Nanobody variants against an ArsR family transcriptional regulator

The target is an ArsR family transcriptional regulator from a Candidatus Lokiarchaeota archaeon.

Target sequence: MRIVLGDLPQIFKALGDPTRLKLIRLLMFNNEEKLKVIDLAEKLGISQPAITQHINILKELDLIKSHREKNRIFYYINKIKYTSYQKALNSILELSSMKCKFNGKCSECPDNLQSKKEQ

Starting nanobody, numbered sequentially along the chain: QVQLQESGGGLVQAGGSLRLSCAASGTISSNDILGWYRQAPGKEREFVATIFGNGVEYIADSVKGRFTISRDNAKNTVYLQMNSLKPEDTAVYYCAVFEVSDRPKGYWGQGTQVTVSS

All structures and binding effects described here are computed, not measured.

1. Problem: The parent sequence, meaning the best design so far, has Pro104 in CDR3, resting on target Leu21, Arg25 and Tyr82 and hydrogen-bonding to Arg25 through its backbone. What does Pro104 to Asp do? Solution: It is predicted to impair binding greatly, and no reliable complex emerges. Despite the nearby arginine, this site probably favors a nonpolar side chain.

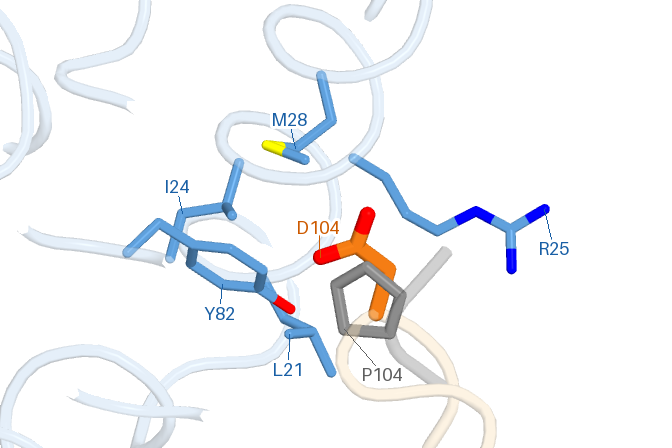
Pro104 to Asp, overlaid on the parent pose, with the old side chain gray, the new one orange, and target residues including Leu21, Arg25 and Tyr82 blue. The close-ups each come from a single predicted structure, whose polar contacts are dashed; only those that persist from model to model count as bonds in the text.

2. Problem: Thr50 in CDR2 touches target Phe12. How does Thr50 to Phe fare? Solution: The change is predicted to impair binding severely, leaving the pose uncertain. Other nanobody side chains already surround Phe12, so another ring may not fit.

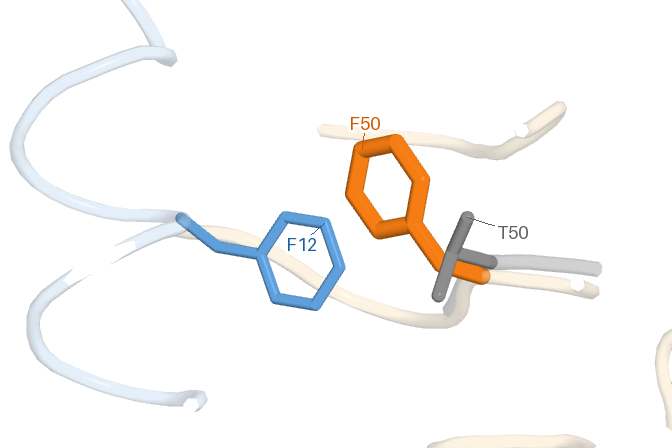
Thr50 to Phe beside target Phe12.

3. Problem: Ile33 in CDR1 lies against target Phe12 and Leu89. What follows from Ile33 to Thr? Solution: Predicted binding is greatly impaired, with no dependable placement. Threonine is shorter and polar, probably a poor partner for these greasy residues.

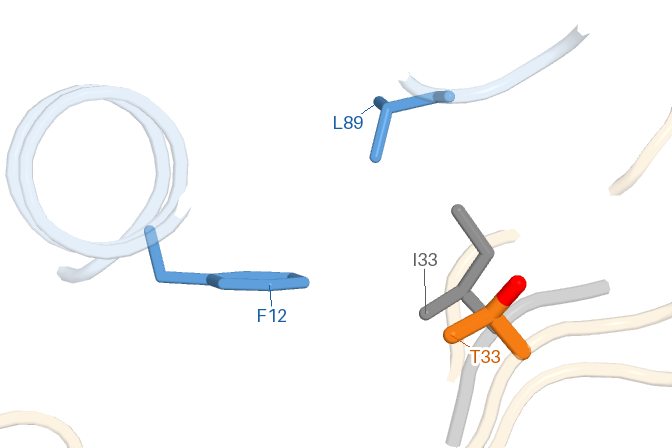
Ile33 to Thr, overlaid on the parent pose, near target Phe12 and Leu89.

4. Problem: Pro104 contacts target Leu21, Arg25 and Tyr82. What about Pro104 to Leu? Solution: This is predicted to improve binding, and the variant becomes the parent sequence. Leu104 packs against Tyr82, and its backbone hydrogen-bonds to Arg25 and Tyr82, while nanobody Ser101 loses its backbone bond to Tyr82. Unlike proline, leucine has a backbone NH to donate, which may help while the position stays nonpolar.

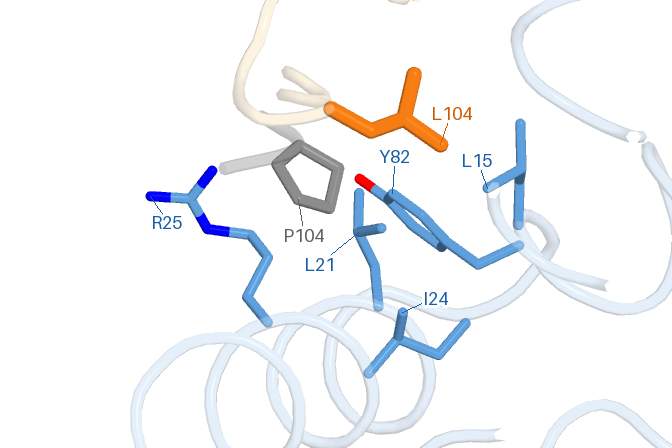
Pro104 to Leu among target Leu21, Arg25 and Tyr82.

5. Problem: Val56 in CDR2 touches target Ile92, and Leu104 engages target Arg25 and Tyr82. What happens with Val56 to Ile plus Leu104 to Asp? Solution: The pair is predicted to impair binding sharply and yields no credible complex. Variant 1 makes Asp104 the likelier cause, and the effect of Ile56 remains unknown.

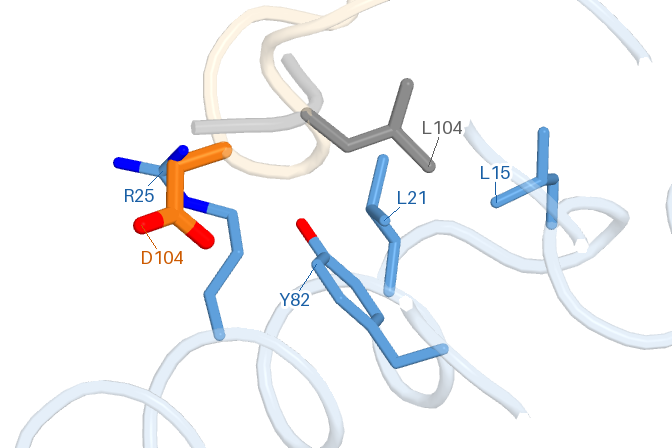
Leu104 to Asp, overlaid on the parent pose, near target Leu21, Arg25 and Tyr82.

6. Problem: Ser30 in CDR1 has no lasting target contact, whereas Leu104 leans on target Tyr82. How do Ser30 to Tyr and Leu104 to Tyr fare together? Solution: They are predicted to impair binding greatly, and the pose is unresolved. Crowding at position 104 is plausible, but this variant cannot separate the changes.

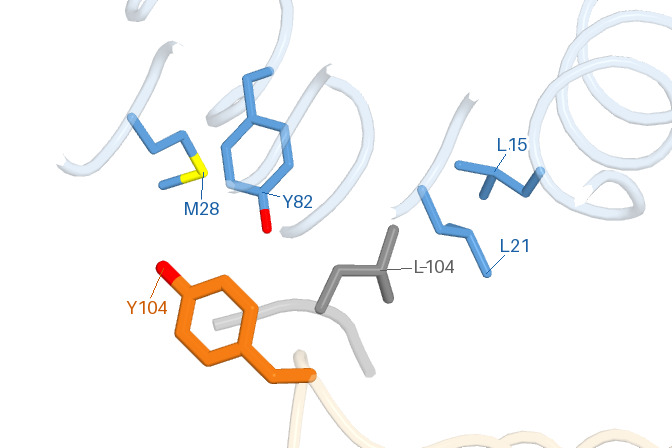
Leu104 to Tyr near target Leu15, Leu21 and Tyr82.

7. Problem: Tyr58 in CDR2 covers target Leu8, Pro9 and Phe12, and Leu104 sits against target Tyr82. What comes of Tyr58 to Leu with Leu104 to Ala? Solution: Binding is predicted to be severely impaired, with no trustworthy pose. Both side chains shrink, so lost packing at either site could be responsible.

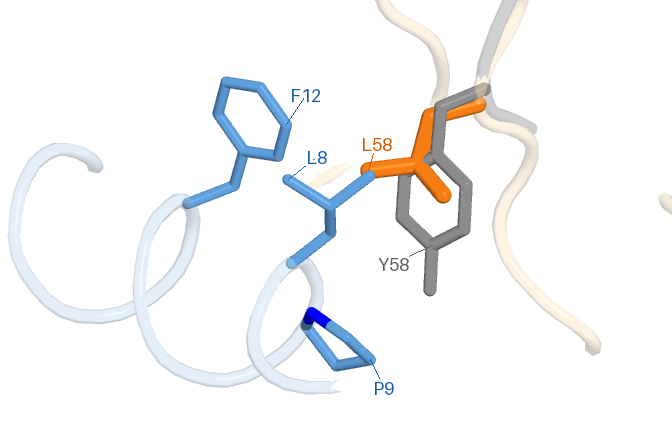
Tyr58 to Leu, overlaid on the parent pose, beside target Leu8, Pro9 and Phe12.

8. Problem: Thr50 meets target Phe12, and Val56 meets target Ile92. What is the effect of Thr50 to Pro and Val56 to Ser? Solution: The combination is predicted to impair binding heavily, and the nanobody finds no clear placement. Proline may distort its strand and serine offers less nonpolar surface, but neither change is isolated.

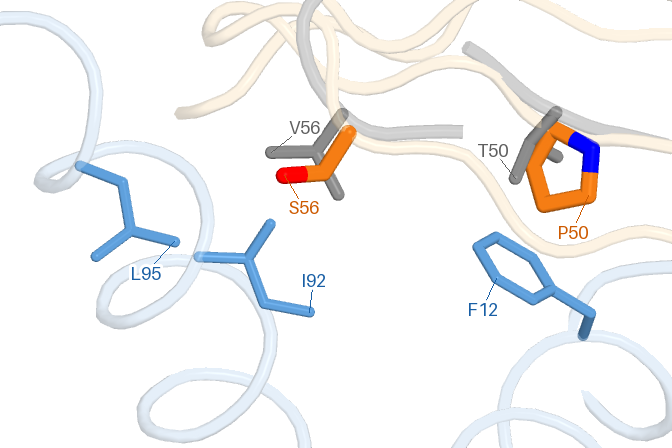
Thr50 to Pro and Val56 to Ser, overlaid on the parent pose, near target Phe12 and Ile92.

9. Problem: Leu104 packs against target Tyr82, with backbone bonds to it and Arg25. What does Leu104 to Tyr do alone? Solution: It is predicted to impair binding greatly, giving no reliable complex. This change would therefore suffice to explain variant 6. The site seems to prefer a moderate aliphatic side chain to a large ring with a hydroxyl.

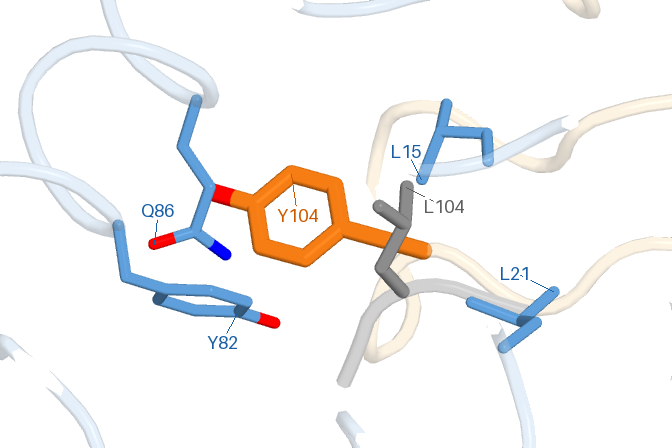
Leu104 to Tyr, overlaid on the parent pose, among target Leu15, Leu21, Tyr82 and Gln86.

10. Problem: Ile33 contacts target Phe12 and Leu89. How does Ile33 to Met compare? Solution: Predicted binding is about unchanged, and the parent sequence stays. Met33 reaches the same residues, although nanobody Phe52 loses touch with Phe12. Methionine probably supplies the nonpolar bulk that threonine lacks.

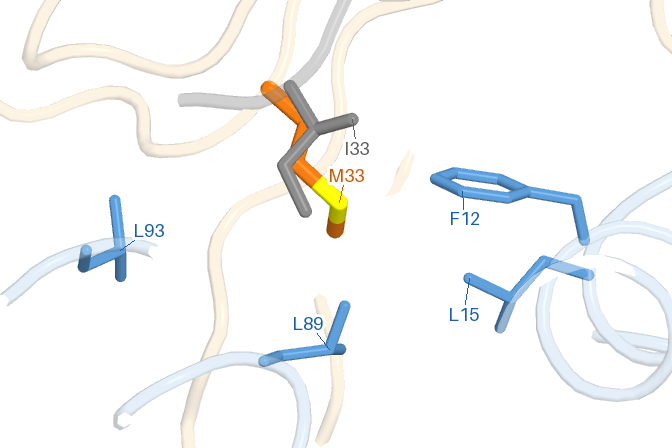
Ile33 to Met beside target Phe12 and Leu89.

11. Problem: Val56 rests on target Ile92. What results from Val56 to Asp? Solution: The change is predicted to impair binding severely, and no convincing pose remains. A carboxylate against isoleucine would probably shed water without gaining a polar partner.

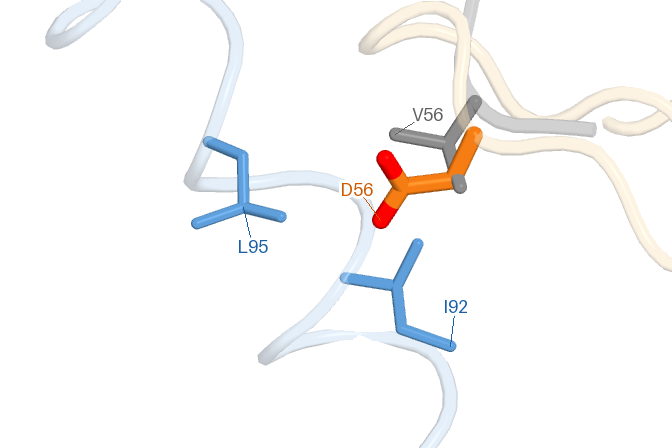
Val56 to Asp, overlaid on the parent pose, near target Ile92 and Leu95.

12. Problem: Tyr58 lies over target Leu8, Pro9 and Phe12, and Val100 in CDR3 touches target Leu89 and Leu93. What do Tyr58 to Leu and Val100 to Lys do? Solution: Together they are predicted to impair binding greatly. The nanobody adopts a different pose, with Leu58 against target Ile3, Leu5 and Ile92, and Lys100 in a salt bridge with target Glu94. These contacts apparently cannot replace the original packing, and either change could drive the shift.

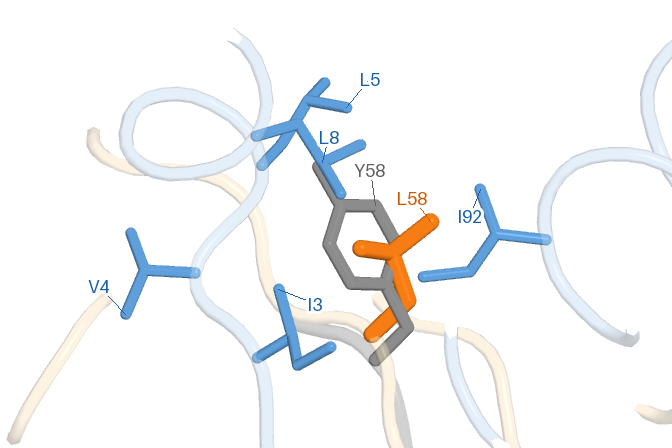
Tyr58 to Leu, with the old binder overlaid on the new pose, near target Ile3, Leu5 and Ile92.

13. Problem: Phe98 in CDR3 packs against target Phe12 and Leu15. What happens with Phe98 to Lys? Solution: Predicted binding is sharply impaired, and the complex is uncertain. Lysine probably fits poorly because it trades the ring for a charge in nonpolar surroundings.

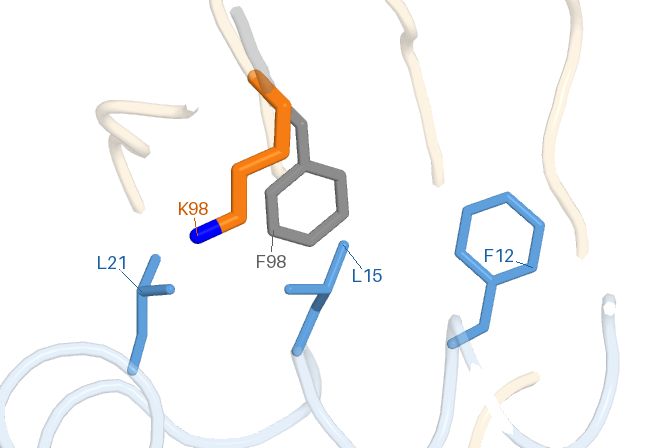
Phe98 to Lys, overlaid on the parent pose, among target Phe12, Leu15 and Leu21.

14. Problem: With Phe98 against the same target residues, Phe12 and Leu15, how does Phe98 to His fare? Solution: It is predicted to impair binding greatly, without a dependable pose. Histidine is aromatic but smaller and more polar, suggesting that a ring alone is not enough.

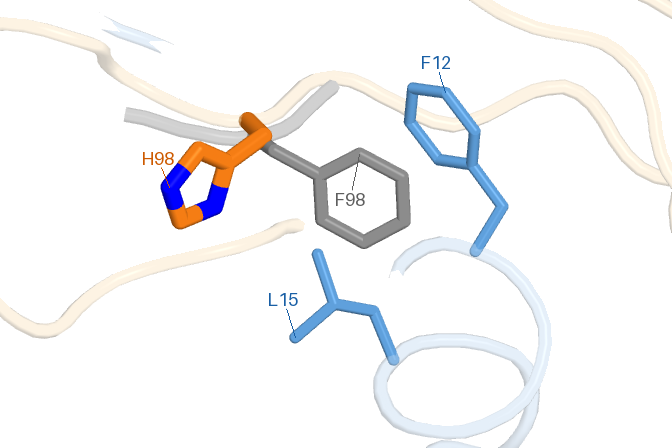
Phe98 to His, overlaid on the parent pose, beside target Phe12 and Leu15.

15. Problem: Ile33 touches target Phe12 and Leu89, and Phe98 touches target Phe12 and Leu15. What follows from Ile33 to Val plus Phe98 to Leu? Solution: These changes are predicted to impair binding heavily, leaving no clear placement. Both are nonpolar but smaller, so either or both may leave a gap around Phe12.

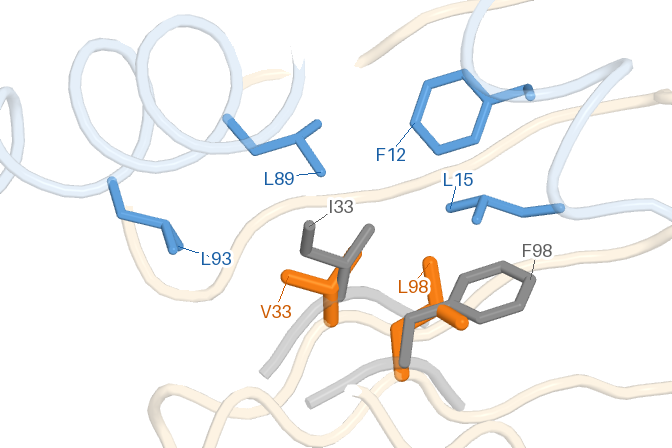
Ile33 to Val and Phe98 to Leu, overlaid on the parent pose, near target Phe12, Leu15 and Leu89.

16. Problem: The backbone of Ser101 in CDR3 hydrogen-bonds to target Gln86, while Leu104 engages target Arg25 and Tyr82. What about Ser101 to Gln with Leu104 to Ile? Solution: The pair is predicted to improve binding and is carried forward as the parent sequence. Gln101 hydrogen-bonds to target Asn90, as does the backbone of nanobody Val100. Ile104 packs against target Leu15, Tyr82 and Gln86, keeping the backbone bond to Tyr82 but not Arg25. Glutamine's longer reach and isoleucine's broader packing may both help, though their shares are unknown.

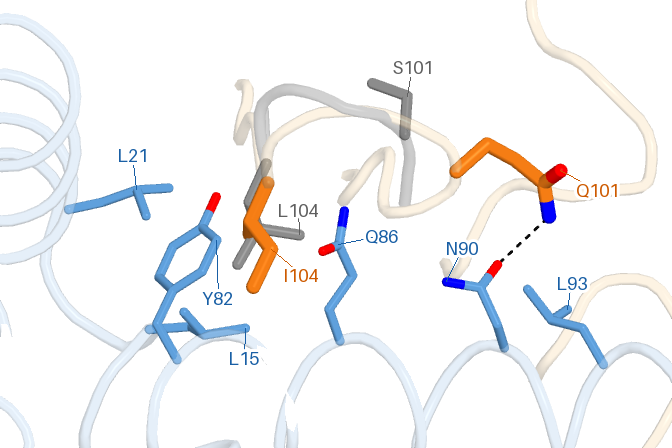
Ser101 to Gln and Leu104 to Ile near target Leu15, Tyr82, Gln86 and Asn90.

17. Problem: Phe98 now contacts target Phe12, Leu15 and Leu21. Val100 rests on target Leu89, with backbone bonds to Gln86 and Asn90. How do Phe98 to Tyr and Val100 to Leu fare? Solution: Binding is predicted to be greatly impaired, and no credible complex forms. A buried hydroxyl at 98 or extra bulk at 100 could be the cause.

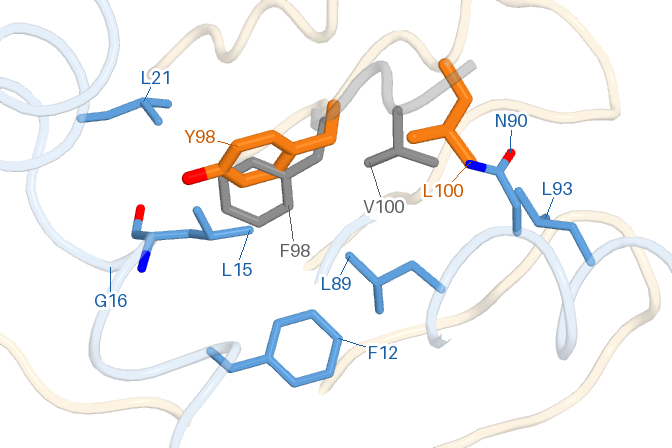
Phe98 to Tyr and Val100 to Leu, overlaid on the parent pose, near target Phe12, Leu15, Leu21 and Leu89.

18. Problem: Asp102 in CDR3 hydrogen-bonds to target Gln86 through its backbone. What does Asp102 to Glu do? Solution: It is predicted to leave binding essentially unchanged, so the parent sequence stays. Glu102 keeps the bond, which probably depends little on side-chain length.

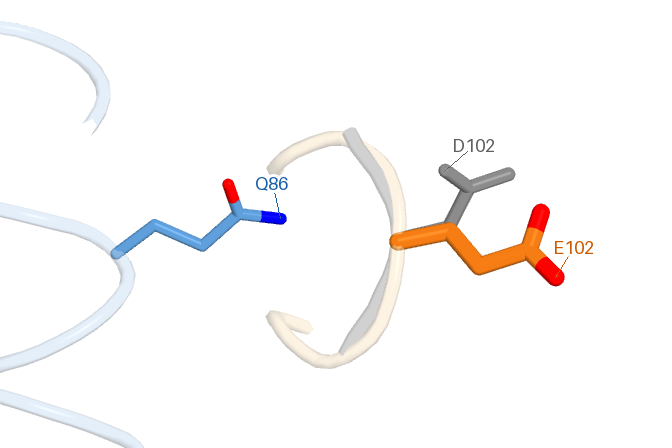
Asp102 to Glu beside target Gln86.

The best design is variant 16, which differs from the start by Ser101 to Gln and Pro104 to Ile. It is predicted to improve binding greatly over the starting nanobody, with a confidently modelled interface.

Final sequence: QVQLQESGGGLVQAGGSLRLSCAASGTISSNDILGWYRQAPGKEREFVATIFGNGVEYIADSVKGRFTISRDNAKNTVYLQMNSLKPEDTAVYYCAVFEVQDRIKGYWGQGTQVTVSS

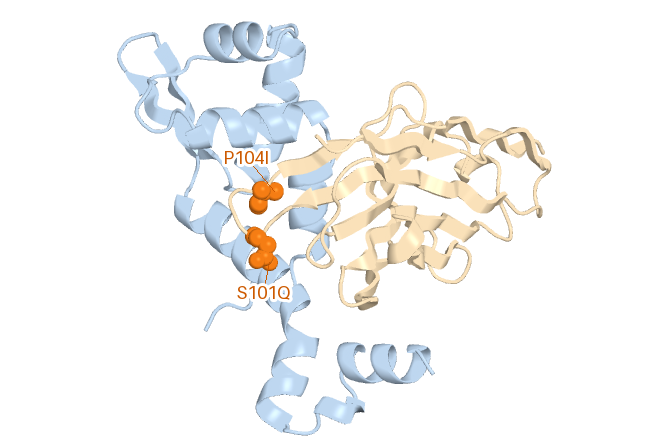
The final complex, with the target pale blue, the nanobody pale orange and the side chains that differ from the start as orange spheres.

The predictions favor close nonpolar packing on the target's helices. Target Phe12 is central, surrounded by nanobody Ile33, Phe47, Thr50, Phe52, Tyr58 and Phe98, with Tyr37 hydrogen-bonding to its backbone. Position 33 suits isoleucine or methionine, 50 a compact residue such as threonine, and 98 phenylalanine. Nanobody Phe52, Val56 and Val100 cover the patch formed by target Leu89, Ile92 and Leu93. Nanobody Asn54 bonds to the backbone there, and framework Arg45 and Trp108 meet target Pro18, though none of these three was varied.

In CDR3, the predictions favor leucine or isoleucine at 104 against target Tyr82, with isoleucine paired with Gln101, which reaches target Asn90. Position 102 accepts either acidic residue. They disfavor charge at the nonpolar positions (aspartate at 56 or 104, lysine at 98), polar replacements at 33 or 98, and large rings at 50 or 104. Shrinking the side chains around target Phe12 also looks risky, although much of that evidence comes from paired changes.